Side-chain changes in a nanobody directed at a Photorhabdus protein

The target is a protein from Photorhabdus luminescens subsp. laumondii TTO1, genome segment 1/17, with the sequence: MIYAKNISDNVVKVAISKWSSDEGDDEYIDIPPGEVAQWGRSDKRGYLMSLARKDSATMLYSIKSNGYIIIYTSYVENNGSRIDSLYSIPAV

The starting nanobody, numbered sequentially rather than by an antibody scheme, is: EVQLVESGGGVVQPGGSLRLSCAASGFTFSDYNMYWYRQAAGIERELIASIDTDGDTVYVDSVKGRFTISRDNSENTMYLQMNSLRAEDTGLYYCAAIHRRNPNVIISRVAYWGQGTLVTVSS

Predicted structure:
Amino acid sequence: MIYAKNISDNVVKVAISKWSSDEGDDEYIDIPPGEVAQWGRSDKRGYLMSLARKDSATMLYSIKSNGYIIIYTSYVENNGSRIDSLYSIPAV
Amino acid sequence: EVQLVESGGGVVQPGGSLRLSCAASGFTFSDYNMYWYRQAAGIERELIASIDTDGDTVYVDSVKGRFTISRDNSENTMYLQMNSLRAEDTGLYYCAAIHRRNPNVIISRVAYWGQGTLVTVSS
């Protein structure tokens, strides 16, 4: 299971990659401020998380199948430690 | 009809321990991911711990090392063992349930919820 809590002041869009055995989809979902989303992701090979903030570059992160992600306004924590993005995609 | 009933709340001194229970009925318990939330006065509910259908657990930093979530699928019950309690742990504790085949969802919007059990930590 992967969880993401949005503690920023704006809605964020989050998508998490899937392996063929995973349930659900890999589409973006909107996470309102203060809300927590979950993904049924159990493969130990890990996943990519795509994070889109309003009017900002889309950021990609490498995460594990048992993460609790906290989304701040300008950075992300995984299980209490700050993680850096792999790369970013410019806003259009 | 789905029901979640919390119990085990009470008044305890700082440093004390409590064990909360969440008794479930009306669904196949072993198919559901289970959650503990807490709500302090004037604050939004916050997720504090979860346990999935495989028994894998997740905790927020504020409770790591002090709280332990567990489940007993034969008794349709989830537990929260709370140790080293602090005044900041005072609040209403809720259990929640989401079916394991319902991923990619906002927990607060799709979960079944209990009514809560009150925990007061005061000297």

All structures and effects described here are computed predictions, not experimental measurements.

The first variant, N33F+V110A, changes Asn33 in CDR1 and Val110 in CDR3, whose contacts are unknown because the starting nanobody cannot be placed reliably on the target. Grafting the pair onto it is predicted to improve its grip, and the variant becomes the parent sequence, the basis for further changes until one improves on it. Phe33 rests against target Met1, while Ala110 makes no lasting contact. An aromatic ring suits a methionine, which may explain the gain, although the two changes are not separated.

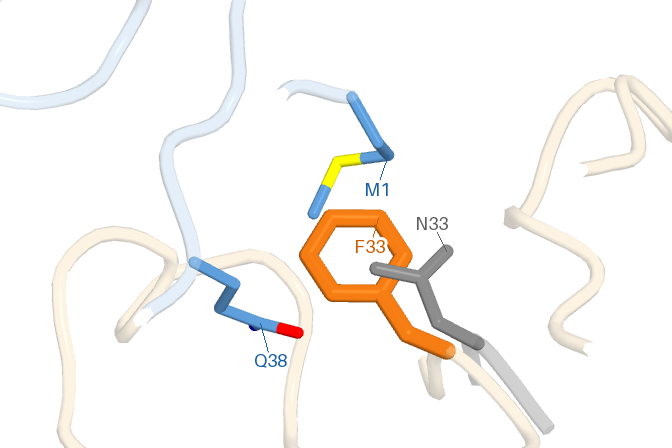
The N33F change with target Met1 and Gln38, showing the old side chain in gray, the new one in orange and target residues in blue. Dashes in these pictures mark polar contacts in a single prediction; the text counts only contacts that most of the models share.

Y35Q+I106N replaces Tyr35 in CDR1, which lies against and hydrogen-bonds to target Gln38, and Ile106 in CDR3, which sits among target Ile29, Ile31, Glu35 and Ala37. In this model, the pair appears to leave the nanobody far worse at binding. No reliable complex emerges. Losing the ring, putting an amide on a largely nonpolar patch, or both could be responsible.

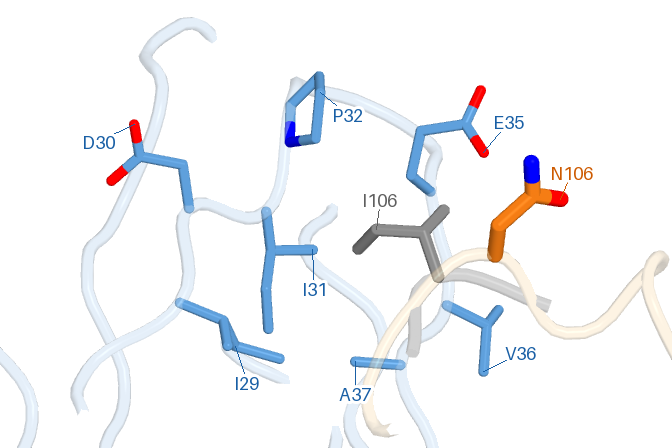
The I106N change with target Ile29, Ile31, Glu35 and Ala37.

P103L+I107T alters two CDR3 residues. Pro103 only grazes the target, around Met1, Glu23, Gly24 and Gln38 to Gly40, whereas Ile107 contacts target Tyr3, Val36 and Gln38 and pairs its backbone with that of Val36. The variant is predicted to be strongly affinity-lowering, and its position on the target becomes uncertain. Threonine keeps the branching of isoleucine but offers less nonpolar surface, a plausible cost that cannot be told apart from the loss of the proline.

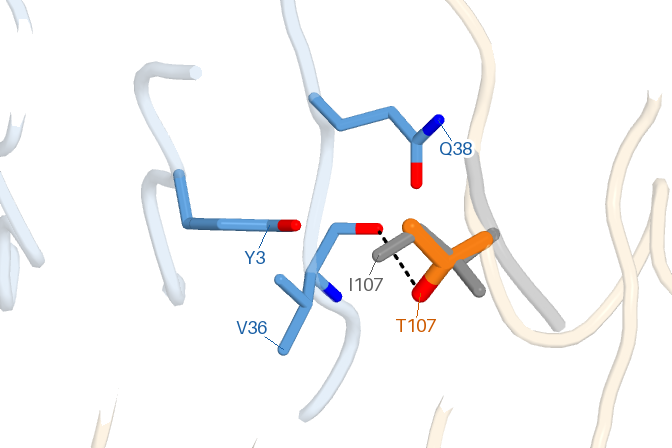
The I107T change with target Tyr3, Val36 and Gln38.

I106K puts lysine in place of the isoleucine that meets target Ile29, Ile31, Glu35 and Ala37. This change greatly weakens predicted binding and leaves no well-defined complex. Although lysine could in principle pair with Glu35, the cost of bringing a charge onto the nonpolar side chains probably dominates.

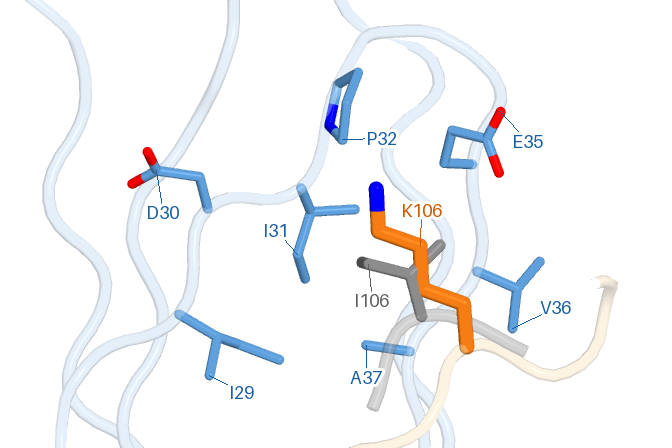
The I106K change beside target Ile29, Ile31, Glu35 and Ala37.

Y35W enlarges the CDR1 ring that touches and hydrogen-bonds to target Gln38. Grafting it onto the parent sequence is expected to loosen the grip severely, and the nanobody can no longer be placed with confidence. Tryptophan is bulkier and lacks the hydroxyl, so the site seems to need the size or hydrogen bonding of tyrosine beyond mere aromatic character.

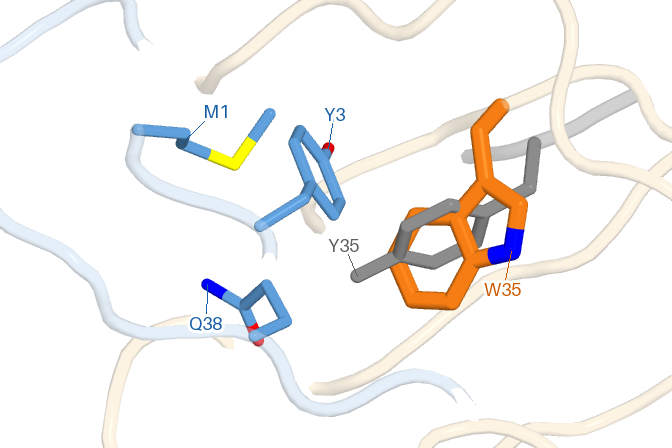
The Y35W change with target Met1, Tyr3 and Gln38.

I106L substitutes an isomer for the side chain lying on target Ile29, Ile31, Glu35 and Ala37. In this model, it appears to leave the nanobody worse at binding, with no dependable bound arrangement. The penalty is milder than for lysine, suggesting that hydrophobicity helps but that the patch also selects for the shape of isoleucine, which branches nearer the backbone.

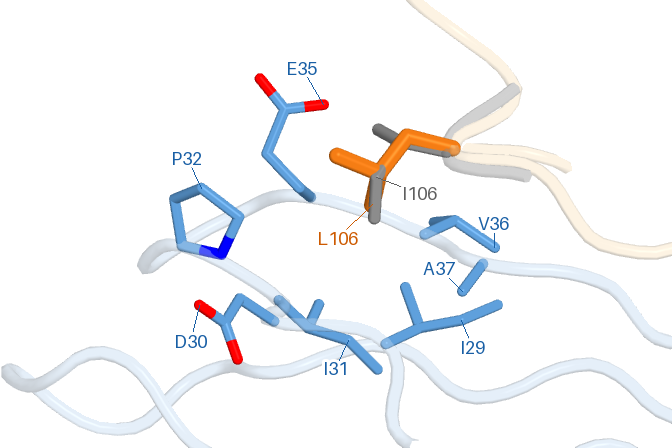
The I106L change among target Ile29, Ile31, Glu35 and Ala37.

V105A trims a CDR3 valine that leans on target Gln38 and shares a backbone hydrogen bond with it. The variant is predicted to be affinity-enhancing and becomes the parent sequence. Ala105 gives up the packing but keeps the hydrogen bond. The main chain thus seems to be what matters here, and a smaller side chain may let the loop settle more easily.

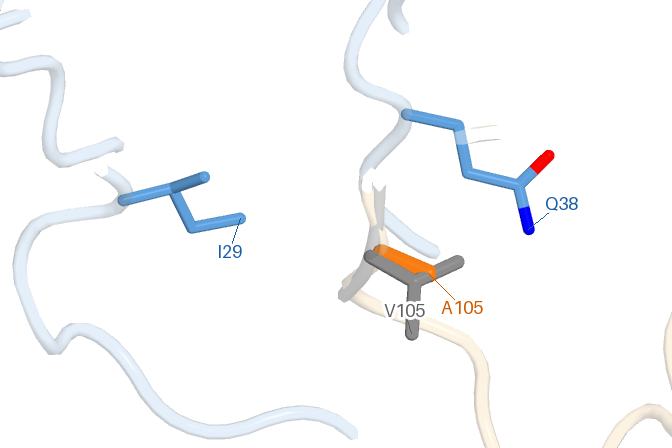
The V105A change with target Ile29 and Gln38.

N104M replaces the neighbouring Asn104, which fits against target Gly24 and Trp39 and hydrogen-bonds to the backbone of target Asp25 and Gly40. The change sharply weakens computed binding, and no trustworthy complex remains. Methionine cannot reproduce the donor and acceptor pair of an amide, which probably fastens this part of CDR3 to the target main chain.

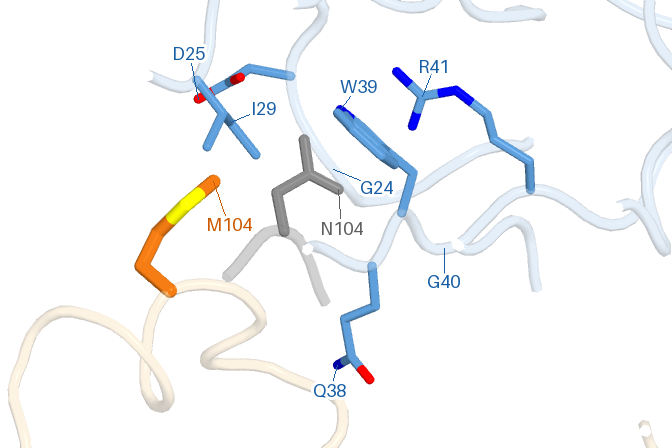
The N104M change, laid onto the pose of the parent sequence, with target Gly24, Asp25, Trp39 and Gly40.

F33Y+I107L adds a hydroxyl to the ring on target Met1 and rearranges the side chain that contacts target Tyr3, Val36 and Gln38. Grafting both onto the parent sequence is predicted to loosen its grip greatly. The binding mode is left unresolved. Leucine may support the backbone pairing with Val36 less well, or the hydroxyl may be poorly accommodated, but neither change is tested alone.

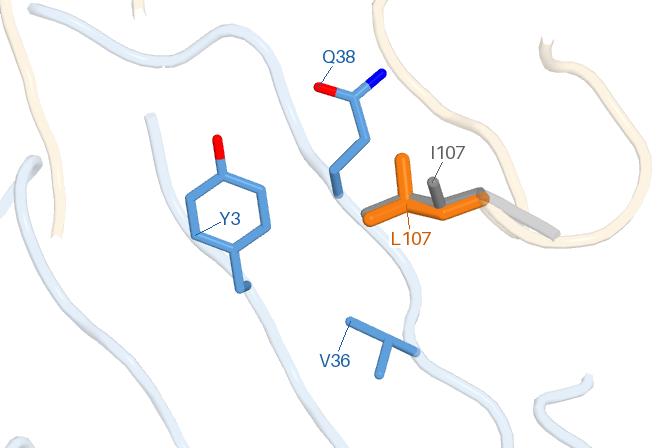
The I107L change with target Tyr3, Val36 and Gln38.

I98Q introduces an amide at a CDR3 position that only brushes target Gln38. In this model, it appears to leave the nanobody much worse at binding, without a reliable placement. So slight a contact does not explain the loss; Ile98 may instead support the shape of the loop.

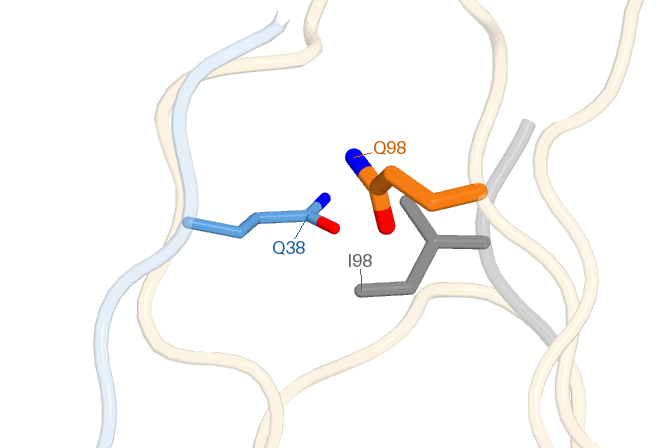
The I98Q change with target Gln38.

N102D gives a negative charge to another CDR3 position in marginal contact with target Gln38. The variant is predicted to be strongly affinity-lowering. Asp102 has no persistent partner, and although binder Leu47 and Val58 gain contacts with target Tyr68 and Asn66 respectively, the loop loses several. Pro103 drops its backbone hydrogen bond to target Gly40, and Asn104 its hold on target Gly24 and Asp25, suggesting that the charge displaces this segment.

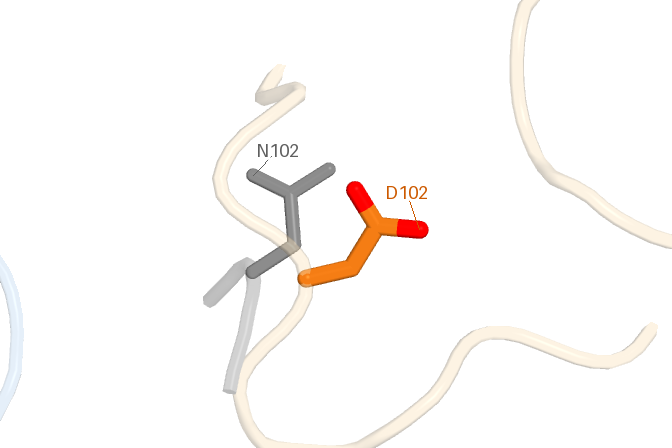
The N102D change, with no target residue near enough to be drawn.

F33S removes the CDR1 ring that covers target Met1. The change greatly weakens predicted binding. Ser33 makes no stable contact, and binder Asn104 parts from target Gly24 and Gly40. New contacts from binder Leu47 to target Tyr68 and from the Asn102 backbone to target Gln38 do not compensate. Serine is probably too small and polar to replace the ring.

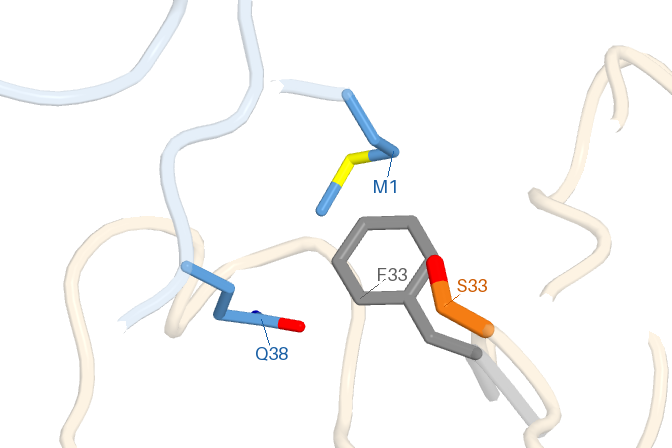
The F33S change with target Met1 and Gln38.

P103L, now made alone, replaces the proline whose backbone hydrogen-bonds to that of target Gly40. Grafting it onto the parent sequence is expected to loosen the grip. Leu103 keeps the bond and reaches target Glu23 and Gly24, while binder Leu47 and Asn102 gain contacts with target Tyr68 and Gln38. Asn104, however, loses its contact with Gly24 and its bond to Gly40, so the rigid proline may serve to position its neighbour.

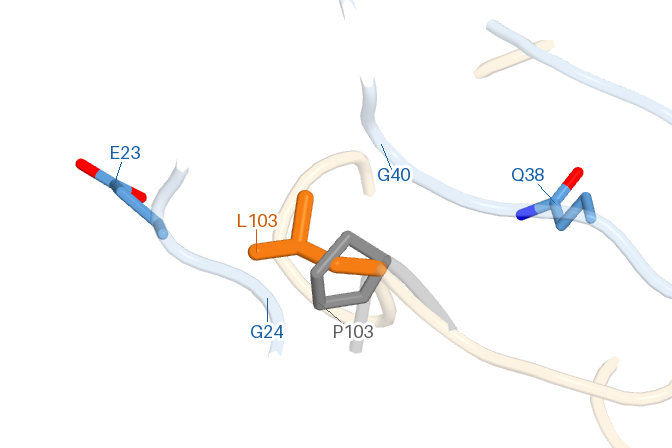
The P103L change with target Glu23, Gly24, Gln38 and Gly40.

P103Y places an aromatic ring at the same position opposite target Gly40. In this model, it appears to leave the nanobody far worse at binding. Tyr103 retains the backbone bond, lies against target Glu23 and Gly24 and hydrogen-bonds to Glu23. Yet binder Asn104 suffers the same losses as with leucine, and Ile106 leaves target Ile29. The added contacts seem to be worth less than those they disturb.

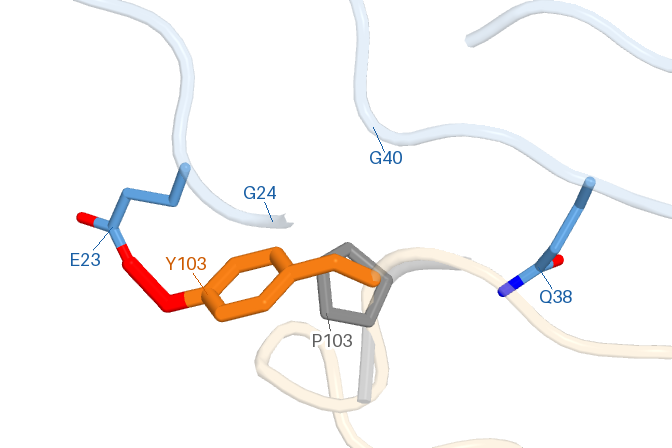
The P103Y change beside target Glu23, Gly24, Gln38 and Gly40.

V58L+I106L lengthens Val58 in CDR2, which touches target Tyr3 and Tyr68, and again replaces the isoleucine on target Ile29, Ile31, Glu35 and Ala37. The variant is predicted to lower affinity severely. Leu58 keeps only Tyr3, and Leu106 shifts to Ile31, Pro32 and Ala37. Binder Pro103 gains contacts with target Gly24 and Gln38, but Val60 loses target Tyr68 and Asn104 loses target Gly24 and Gly40. I106L was unfavorable alone and probably contributes, while the share of V58L is unknown.

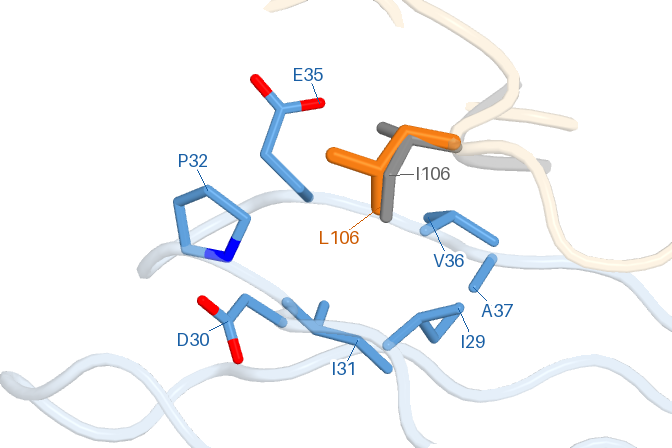
The I106L change with target Ile29, Ile31, Pro32, Glu35 and Ala37.

F33H exchanges the phenyl ring on target Met1 for a smaller, more polar one. The change weakens modelled binding by a wide margin. His33 still meets Met1, but binder Pro103 and Asn104 lose their hydrogen bonds to target Gly40, and Asn104 also leaves target Gly24. Touching Met1 is apparently insufficient, and a nonpolar ring may be needed to seat the nanobody so that CDR3 engages fully.

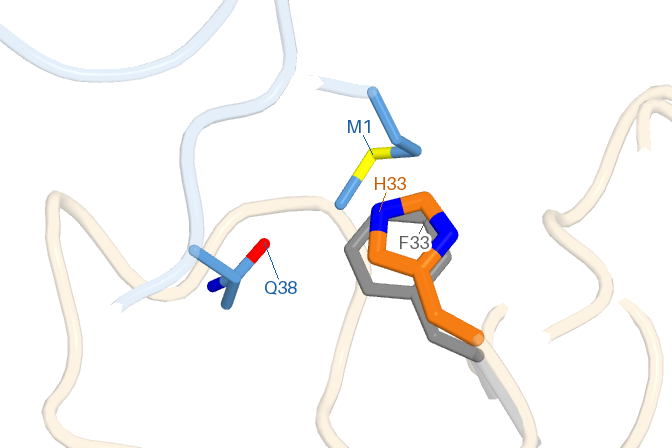
The F33H change with target Met1 and Gln38.

R101Q removes the charge of a CDR3 arginine that has no consistent contact with the target. Grafting it onto the parent sequence is predicted to improve the grip, and the change is carried forward. Gln101 has no consistent contact either, so the contacts do not explain the gain; an effect on loop conformation is one possibility.

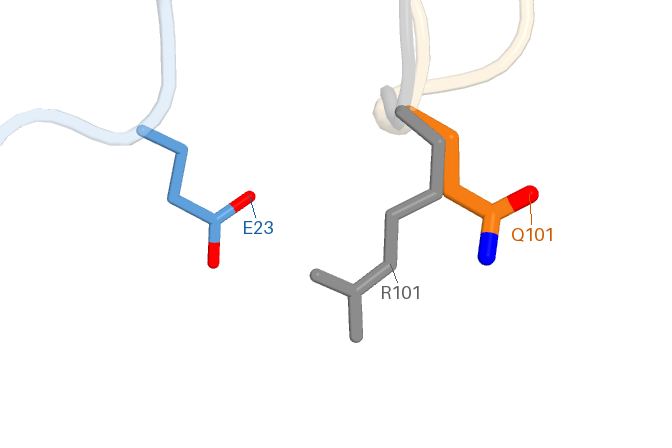
The R101Q change with target Glu23.

S50G+R109Q removes the side chain of Ser50 in CDR2, which touches and hydrogen-bonds to target Tyr3, and neutralizes Arg109 in CDR3, which skims target Pro32. The pair strengthens predicted binding and is retained. Gly50 makes no lasting contact, and Gln109 still only skims Pro32. Binder Tyr35 now hydrogen-bonds to Tyr3, framework Leu47 moves from Tyr3 to target Val36, and the Asn102 backbone bonds to target Gln38. Removing the serine may free Tyr3 for a better partner, although either change could account for the gain.

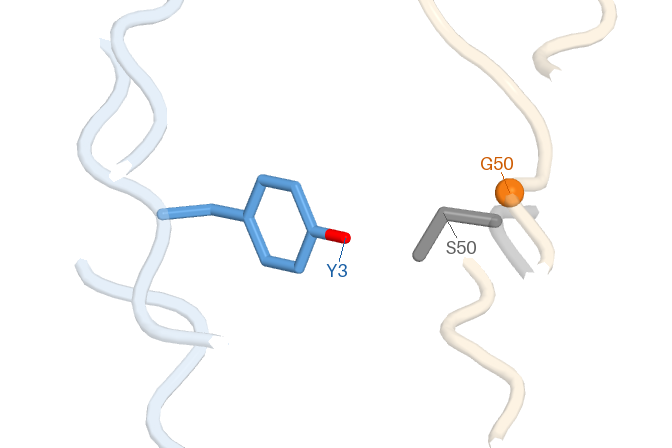
The S50G change with target Tyr3.

The best design overall carries N33F+S50G+R101Q+V105A+R109Q+V110A, has a confidently modelled interface and is predicted to bind far better than the starting nanobody. Its sequence is: EVQLVESGGGVVQPGGSLRLSCAASGFTFSDYFMYWYRQAAGIERELIAGIDTDGDTVYVDSVKGRFTISRDNSENTMYLQMNSLRAEDTGLYYCAAIHRQNPNAIISQAAYWGQGTLVTVSS

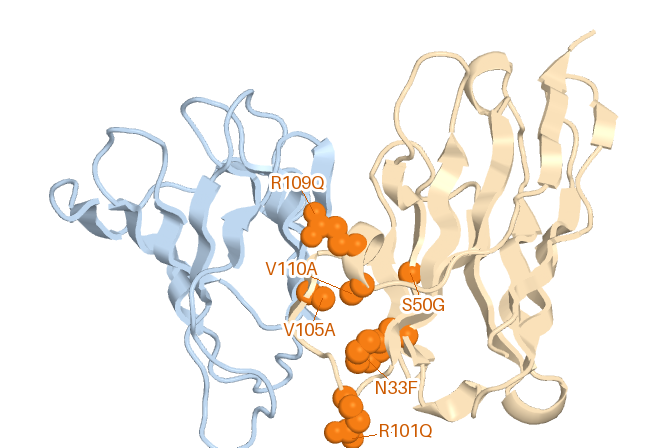
The whole final complex, with the target in pale blue, the nanobody in pale orange and the side chains that differ from the start as orange spheres.

The predictions favor a binder whose CDR3 runs along the target strand from Glu35 to Trp39 and on to Gly40, with binder residues 103, 105 and 107 making backbone hydrogen bonds to it. Within this segment they favor proline at 103, asparagine at 104 to bond to the target main chain, the small alanine over valine at 105, and isoleucine at 106 for the patch formed by target Ile29, Ile31 and Ala37. Ile107 also appears worth keeping, although it was changed only alongside other residues. Beyond CDR3, they favor phenylalanine at 33 against target Met1 and tyrosine at 35 to bridge target Tyr3 and Gln38, with binder Val58 and Val60 resting on target Tyr68. Glutamine at 101 is preferred to arginine, and glycine at 50 and glutamine at 109 are supported as a pair.

The predictions disfavor charge or altered branching at binder position 106, serine or histidine at 33, tryptophan at 35, glutamine at 98, aspartate at 102 and larger side chains at 103. Above all, they argue against replacing binder Asn104 or loosening its hold on the target backbone, even when the change adds contacts elsewhere.